Student: An exposed phenylalanine sits on one of the target's helices, beside the edge of a β-sheet. What is this protein, and what is the starting design?

Tutor: The target is nickel-responsive regulator 1 from an unclassified Candidatus Altiarchaeales archaeon, possibly just one domain of it. All structures and binding effects here are computed predictions, not experimental measurements.

Student: Then these are the two chains.

Target: MAIVSISLKDNLLREVDKLSADVGYSARSEVVRAGLRMLLEEHDARSKLAGQVDALLLLVHDEKSFEHISRIRGKYQSIVKTQLHSHLGNDKCLEVLLLYGDAVDIKGMAADYQSNKKIHNTKLVIL

Starting minibinder, 93 residues: GLRERDFRRLFREQSPQFRRLSRDDQRRVVREAYRYARLGFGDDPFVRPVSAQLISRRGDKVRVAVGYRREDGRRVQQFIYPLLIDLEELRRR

Folding the sequences together gives this model.
């Protein structure tokens, strides 16, 4: 067993402590272990994607970024089956994209959005 | 592809609430829906609108929903773009 020390900004630490209380984790270390496990599991799942895949891609972005978001979608037009665009209020939009295609393209699309500073949230769900 | 006259036709045919708008406001809604679709699809030759309705209105805030179908000979794809339009803002332009 290894012991590791991590420095956290005060506001992040407060959020971790709040999460621990709200969700019933017994200690800070349990919250950190759960978060790390989730990240590792997500990475492993993406690494194992192969062949033709069905996926759901969720995005939250600023309203003014819609054209830019749409240009990225256009790069991957062949894997997009359905798109629902919706306004969330507070100058934000939601995109719900149902995808079907080669895993390489699905991972590429998700990565292009995830690396974009104008995207607030990206969630890829393998179906 | 996208043509503004197709949006006007669909709104007039499918949306009683749209037909109750003044003629100037009808033109504003059509133009804004078309402009927004251009942001979403650019010059894509395979996409066209297939439905257009004014869903609700509260004062000068109008909610519309436009549905699109894209067919390139191999795939059929569908898009739904609800839009909130502020008529007061558009009248000032």
């Amino acid at each position: 067993m290894a012991i590791v020390s991590i420095s956290l900004k005060d506001n992040l630490l407060r959020e971790v402590d709040k999460l621990s209380a709200d969700v019933g984790y017994s200690a800070r270390s349990e919250v950190v272990r759960a978060g790390l496990r989730m990240l590792l599991e997500e990475h492993d799942a993406r690494s194992k994607l192969a062949g033709q895949v069905d996926a759901l891609l969720l995005l939250v972005h600023d309203e003014k970024s819609f054209e830019h978001i749409s240009r990225i979608r256009g790069k991957y037009q062949s894997i997009v089956k359905t798109q629902l665009h919706s306004h969330l209020g507070n100058d934000k939009c939601l995109e719900v994209l149902l995808l079907y295609g080669d895993a390489v393209d699905i991972k590429g699309m998700a990565a292009d959005y995830q690396s974009n500073k104008k995207i607030h949230n990206t969630k890829l769900v393998i179906l | 592809g996208l043509r503004e006259r197709d949006f006007r036709r669909l709104f007039r045919e499918q949306s009683p609430q749209f037909r109750r708008l003044s003629r100037d406001d009808q033109r504003r809604v059509v133009r804004e829906a078309y402009r927004y679709a251009r942001l979403g699809f650019g010059d894509d030759p395979f996409v066209r609108p297939v439905s257009a309705q004014l869903i609700s209105r509260r004062g000068d805030k109008v909610r519309v929903a436009v549905g699109y179908r894209r067919e390139d000979g191999r795939r059929v794809q569908q898009f739904i773009y609800p839009l909130l339009i502020d008529l007061e803002e558009l009248r000032r332009r």

How do they meet?

Tutor: The binder's third strand pairs with a target strand: binder Gln78 and Ile80 make backbone hydrogen bonds with target Lys81, Gln83 and His85. On the binder's third helix, Tyr36 and Leu39 cover that phenylalanine, target Phe66, while Gly40 and Phe41 meet target Arg73. Each variant is compared with the parent, the best design so far.

Student: What does Q78N/F79M do?

Tutor: Predicted binding is weaker. In the parent's pairing strand, Gln78 bonds through its backbone to target Lys81 and Gln83, and Phe79 rests against target Arg73 and Gln83. The variant has no reliable placement. Losing the flat ring or asparagine's poorer strand propensity could be responsible.

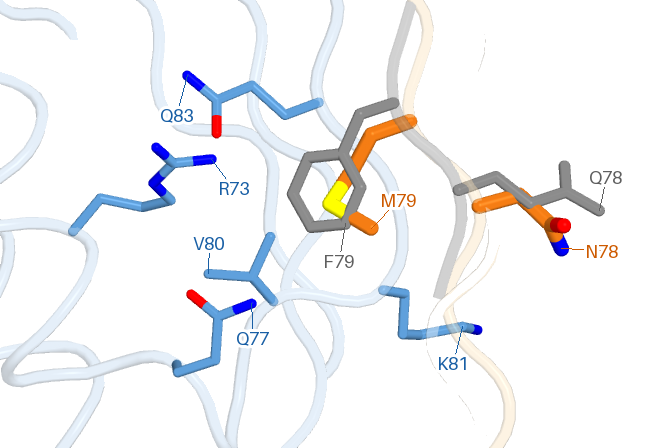
Q78N/F79M near target Arg73, Lys81 and Gln83, with old side chains in gray, new ones in orange and target residues in blue. These views use one predicted model apiece and draw its polar contacts as dashes; only those that persist from model to model count as bonds in the text.

Student: And G40Q?

Tutor: It is predicted to impair binding. The backbone of binder Gly40 hydrogen-bonds to target Arg73, and with glutamine the docking becomes uncertain. A side chain may crowd this close approach between helices.

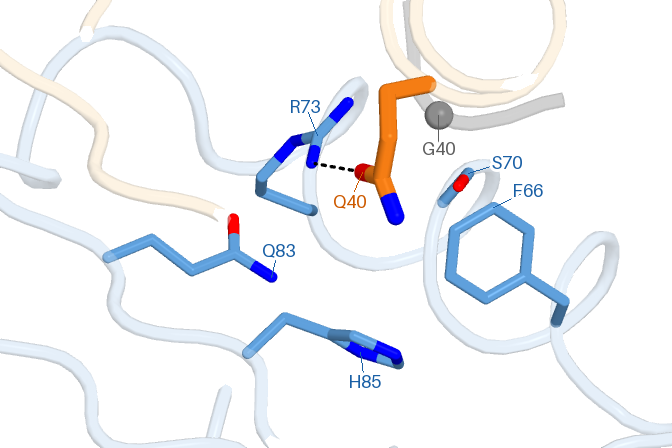
G40Q with target Phe66, Ser70 and Arg73.

Student: What about F41Y?

Tutor: That mutation is predicted to be deleterious. Binder Phe41 lies against target Arg73, whereas the tyrosine variant finds no convincing position. Only a hydroxyl is added, so perhaps this spot tolerates extra length or polarity poorly.

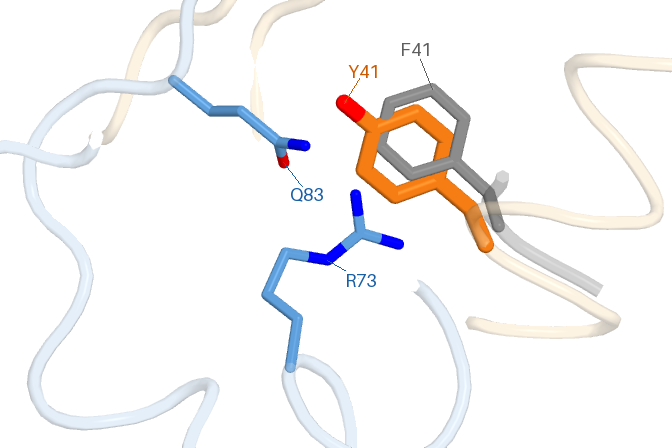
F41Y beside target Arg73 and Gln83.

Student: And the pair Y36L/F41Y?

Tutor: It is expected to be a weaker binder. Binder Tyr36 touches target Phe66 and His85 and hydrogen-bonds to the latter, a bond leucine cannot make. The complex is no longer well defined, but F41Y does that alone, so leucine's own effect is unknown.

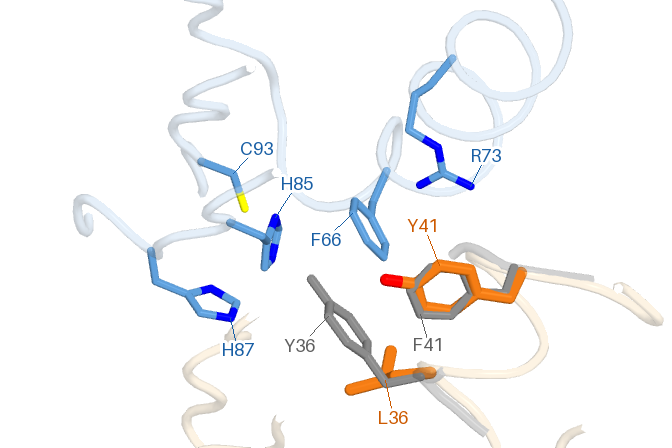
Y36L/F41Y laid onto the earlier design's pose, with target Phe66, Arg73 and His85.

Student: How does L39N fare?

Tutor: Predicted binding weakens. Binder Leu39 nestles against target Phe66 and Glu67, and with asparagine no dependable arrangement emerges. A small polar amide is probably a poor cover for an exposed aromatic ring.

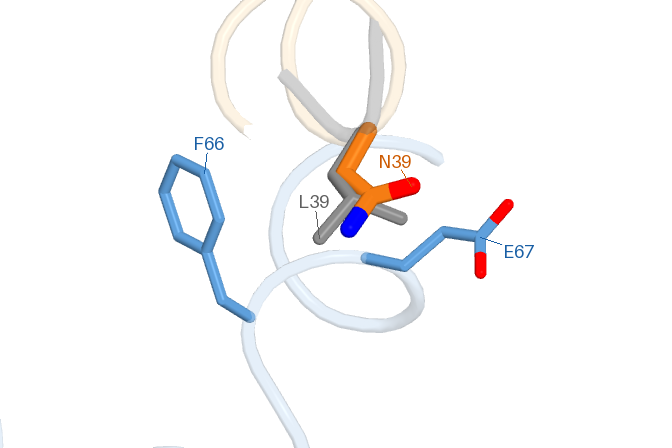
L39N laid onto the earlier design's pose, with target Phe66 and Glu67.

Student: What happens with G40M/F79S?

Tutor: Together they are predicted to impair binding. Both binder positions contact target Arg73 in the parent, Gly40 through its backbone and Phe79 through its side chain, which also meets target Gln83. The variant's docking is uncertain. Added bulk at 40 or the missing ring at 79 could account for it.

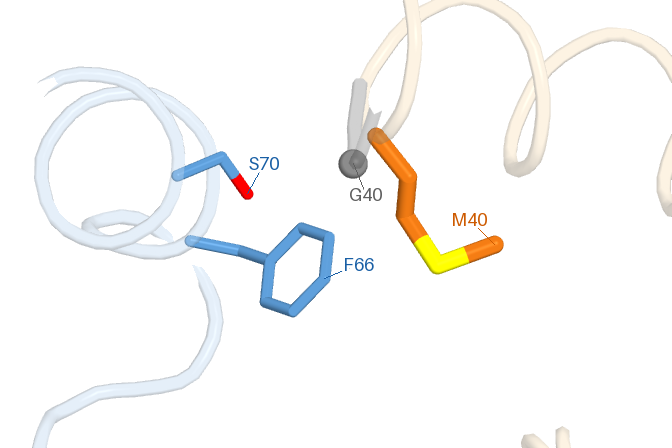
G40M with target Phe66 and Ser70.

Student: What does Q53R do?

Tutor: It is predicted to be beneficial, and this variant becomes the parent. Position 53 lies on the binder's first strand, where neither glutamine nor arginine keeps a steady contact with the target. The contacts do not explain the gain.

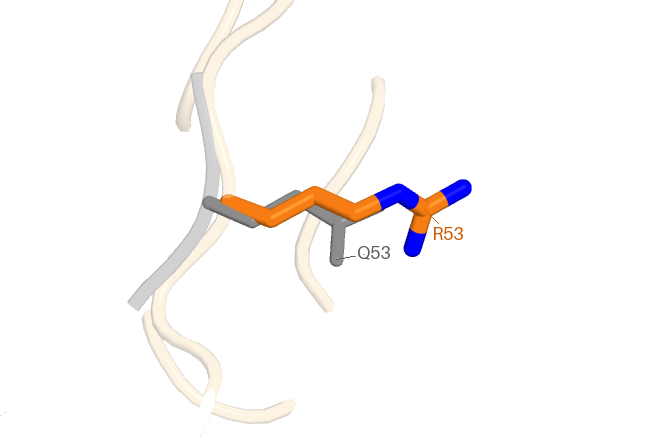
Q53R, with no target residue near enough to be drawn.

Student: And P82I?

Tutor: Predicted binding is much weaker. Binder Pro82, in the pairing strand, sits against target Leu84 and His85, and the isoleucine variant cannot be placed reliably. Isoleucine usually suits strands, but its branched bulk may not fit here.

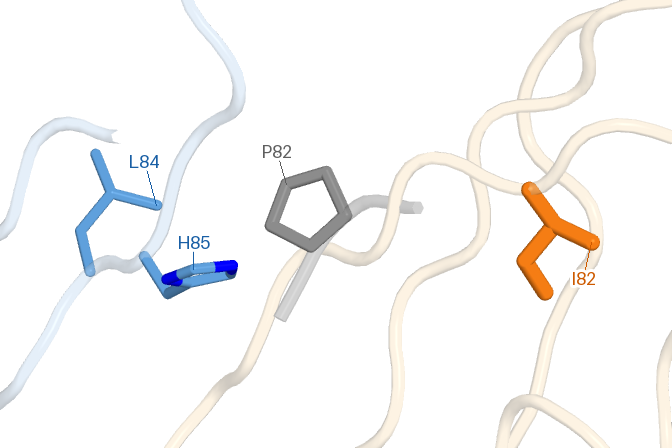
P82I laid onto the earlier design's pose, with target Leu84 and His85.

Student: What about F79H?

Tutor: It is predicted to be neutral, so the parent keeps phenylalanine. Binder His79 preserves the packing against target Arg73 and Gln83 and adds hydrogen bonds to target Gln77 and Gln83. Either flat ring seems to serve, and the new bonds may only repay the cost of taking polar groups out of water.

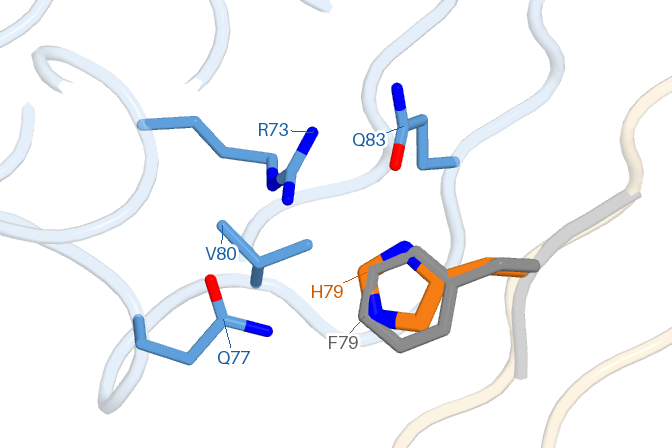
F79H among target Arg73, Gln77, Val80 and Gln83.

Student: How does R70E/F79W compare?

Tutor: It is expected to be a far weaker binder. Arg70, on the binder's second strand, leans on target Gln77, while binder Phe79 meets target Arg73 and Gln83. No trustworthy complex emerges after the change. The charge reversal and the larger ring are both plausible causes, and they cannot be separated.

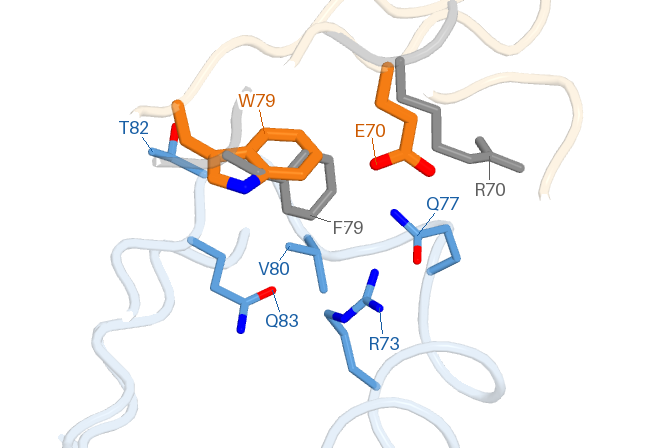
R70E/F79W laid onto the earlier design's pose, with target Arg73, Gln77 and Gln83.

Student: And F41D?

Tutor: It is predicted to be strongly deleterious. Aspartate might seem a natural partner for target Arg73, but it replaces the ring resting against that residue, and the docking becomes unreliable. As with tyrosine, the result suggests that binder position 41 prefers a nonpolar side chain.

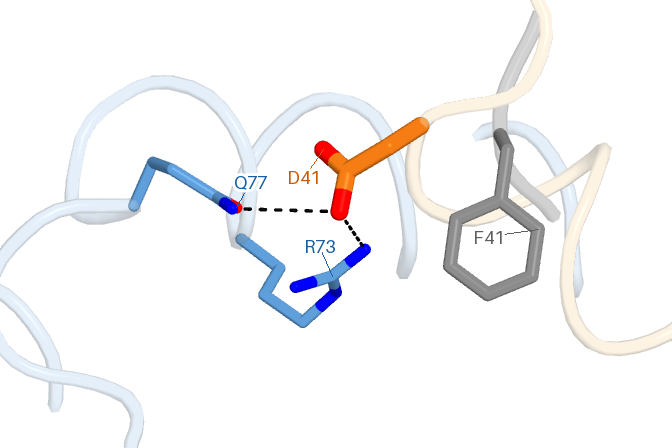
F41D near target Arg73 and Gln77.

Student: What does I80Y do?

Tutor: Predicted binding is essentially unchanged, and isoleucine stays. Both binder residues make backbone hydrogen bonds with target Gln83 and His85 and touch target Leu84. The main chain appears to do much of the work, leaving some freedom in the side chain.

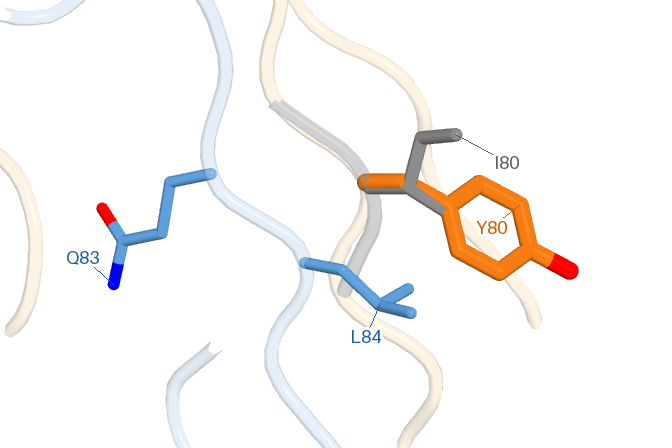
I80Y beside target Gln83 and Leu84.

Student: What about F41L/G67T?

Tutor: Predicted binding is much stronger, and both mutations enter the parent. Binder Leu41 only grazes target Arg73, and position 67, on the binder's second strand, has no steady target contact before or after. A hydrogen bond between binder Gln77 and target Gln77 is lost, so the contacts do not explain the gain. Threonine may steady the sheet better than glycine, but neither mutation can be credited alone.

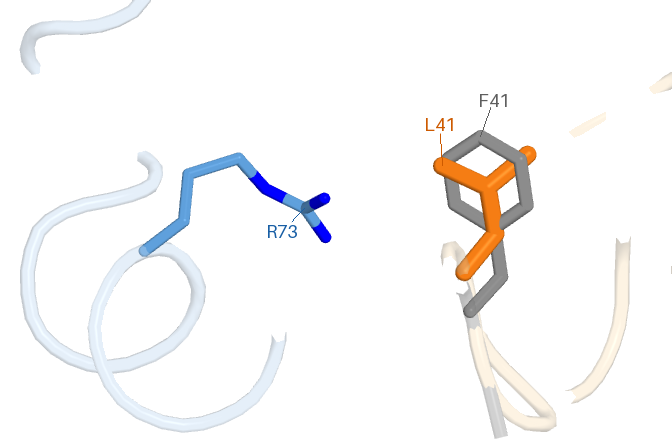
F41L beside target Arg73.

Student: And P82S?

Tutor: It is predicted to improve binding greatly, and it is carried forward. Where binder Pro82 touched target Leu84, Ser82 makes backbone hydrogen bonds with target His85 and His87 and lies against target Ser86. Binder Arg63 and Leu84 also gain hydrogen bonds to target His87. In exchange, binder Tyr36 lets go of target His85, and binder Arg75 loses a bond to the backbone of target Ser78. Serine has the backbone NH that proline lacks, which probably lets the pairing extend. Isoleucine has one too, however, so the side chain must also matter.

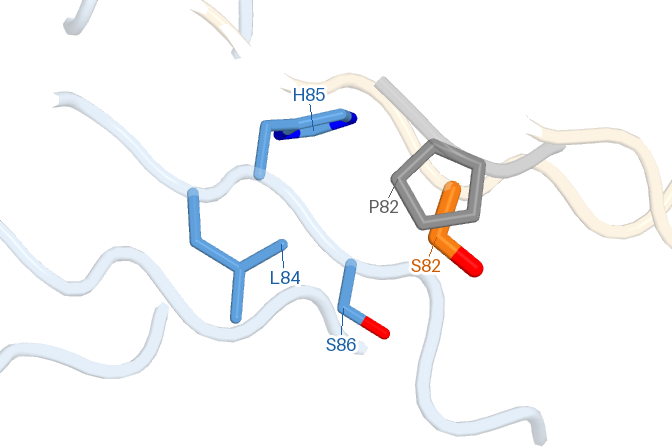
P82S along target Leu84, His85 and Ser86.

Student: How does Y36F fare?

Tutor: The mutation is predicted to be neutral and is not kept. In this parent, binder Tyr36 rests on target Phe66 and His87. Phenylalanine retains both contacts and also reaches target Glu63, so the hydroxyl appears dispensable.

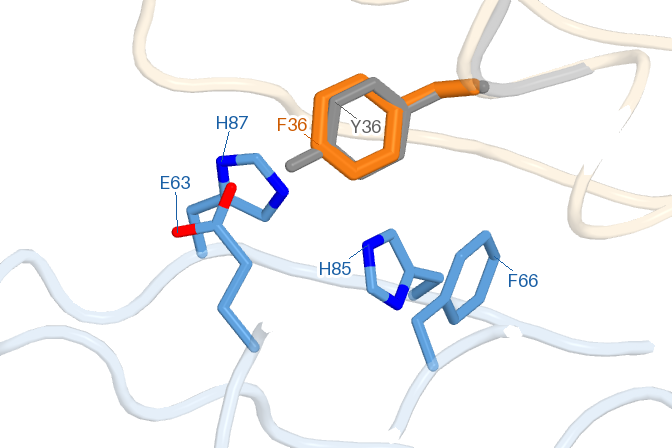
Y36F among target Glu63, Phe66, His85 and His87.

Student: What happens with S82A?

Tutor: The variant is expected to be a much weaker binder. It docks differently: the backbone bonds from binder Ser82 to target His85 and His87 disappear, and alanine merely brushes target Gln83. Small size and a free NH are therefore not enough. Serine's hydroxyl may support the local conformation, although the contacts do not show how.

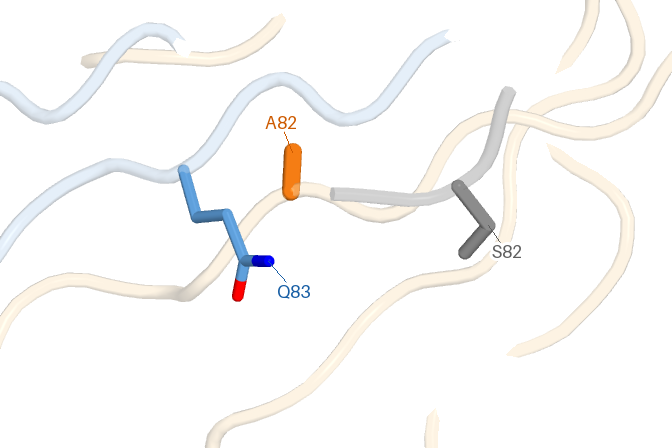
S82A near target Gln83, with the old binder laid onto the new pose.

Student: And the reversal R53Q?

Tutor: Predicted binding stays about the same, and the parent retains arginine. Again, neither residue has a lasting target contact. The earlier benefit of Arg53 may have depended on the rest of the binder, and it is weak grounds for a rule.

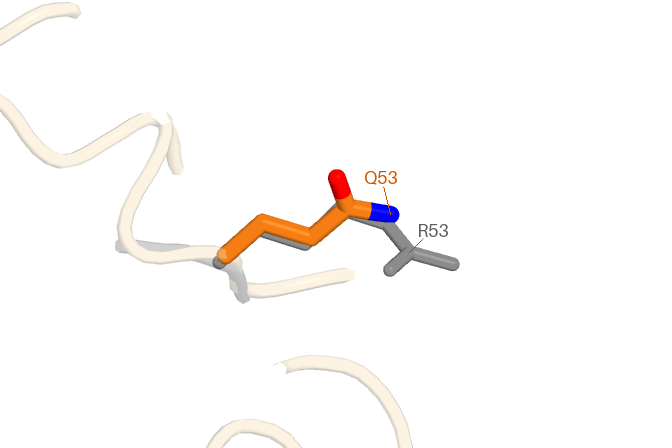
R53Q, with no target residue within drawing range.

Student: What about L83F?

Tutor: It is predicted to be neutral, so leucine remains. Either side chain at this position in the binder's pairing strand lies against target His87. In the variant, binder Tyr36 regains its packing and hydrogen bond with target His85 and also bonds to target His87, yet these additions bring no clear advantage.

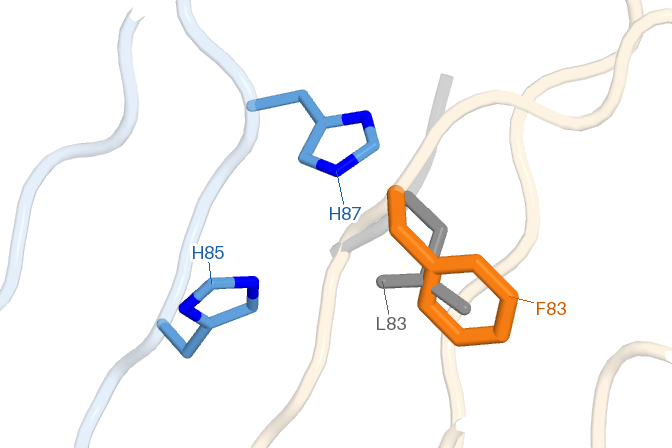
L83F near target His85 and His87.

Student: And R63F?

Tutor: It is predicted to impair binding. Arg63, on the binder's second strand, hydrogen-bonds to the backbone of target His87, while phenylalanine makes no steady target contact. Binder Tyr36 gains a bond to target His87, but apparently that does not replace the long hydrogen-bond donor.

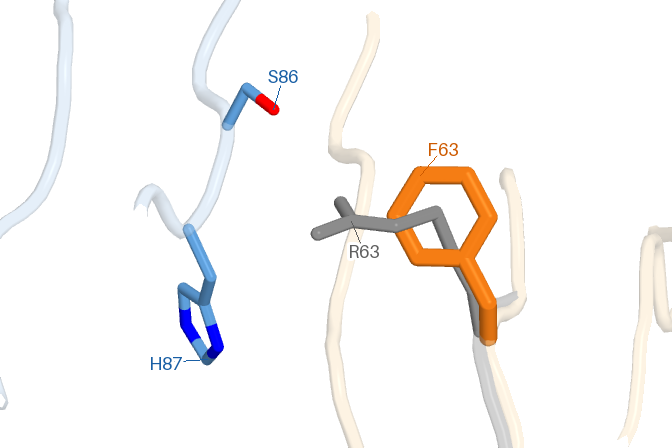
R63F near target Ser86 and His87.

Student: Which design is best overall?

Tutor: The one carrying F41L/Q53R/G67T/P82S. Its predicted binding is far stronger than that of the starting design, and its interface is modelled with confidence.

Its sequence is: GLRERDFRRLFREQSPQFRRLSRDDQRRVVREAYRYARLGLGDDPFVRPVSARLISRRGDKVRVAVTYRREDGRRVQQFIYSLLIDLEELRRR

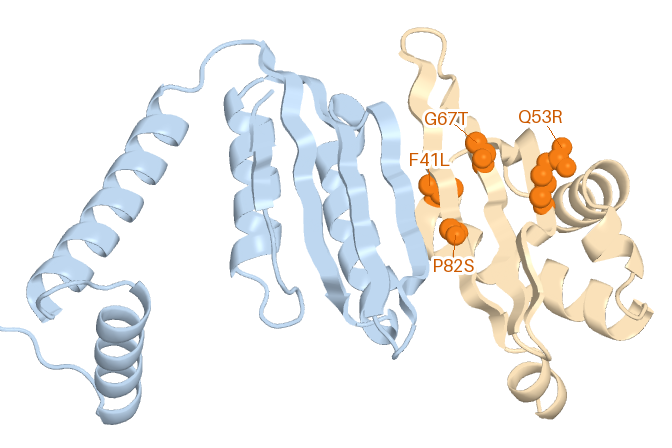
The whole final complex, with the target in pale blue, the binder in pale orange and side chains that differ from the start as orange spheres.

Student: So what does this target want from a binder?

Tutor: The predictions favor a strand that pairs with the target's backbone from Lys81 to His87, using binder positions 78, 80, 82 and 84. Serine is the preferred residue tried at binder 82, and arginine at binder 63 adds a bond at the His87 end. Isoleucine or tyrosine serves at binder 80, and leucine or phenylalanine at 83.

They also favor covering target Phe66 with an aromatic ring at binder 36 and leucine at 39, supported by binder Tyr81. Around target Arg73, the binder does best with glycine at 40, a nonpolar residue at 41 and phenylalanine or histidine at 79. Leu41 and Thr67 are supported only as a pair.

In the binder, the predictions argue against asparagine at 39, long side chains at 40, tyrosine or aspartate at 41, phenylalanine at 63, and proline, isoleucine or alanine at 82. Extra side-chain hydrogen bonds alone do not reliably strengthen predicted binding.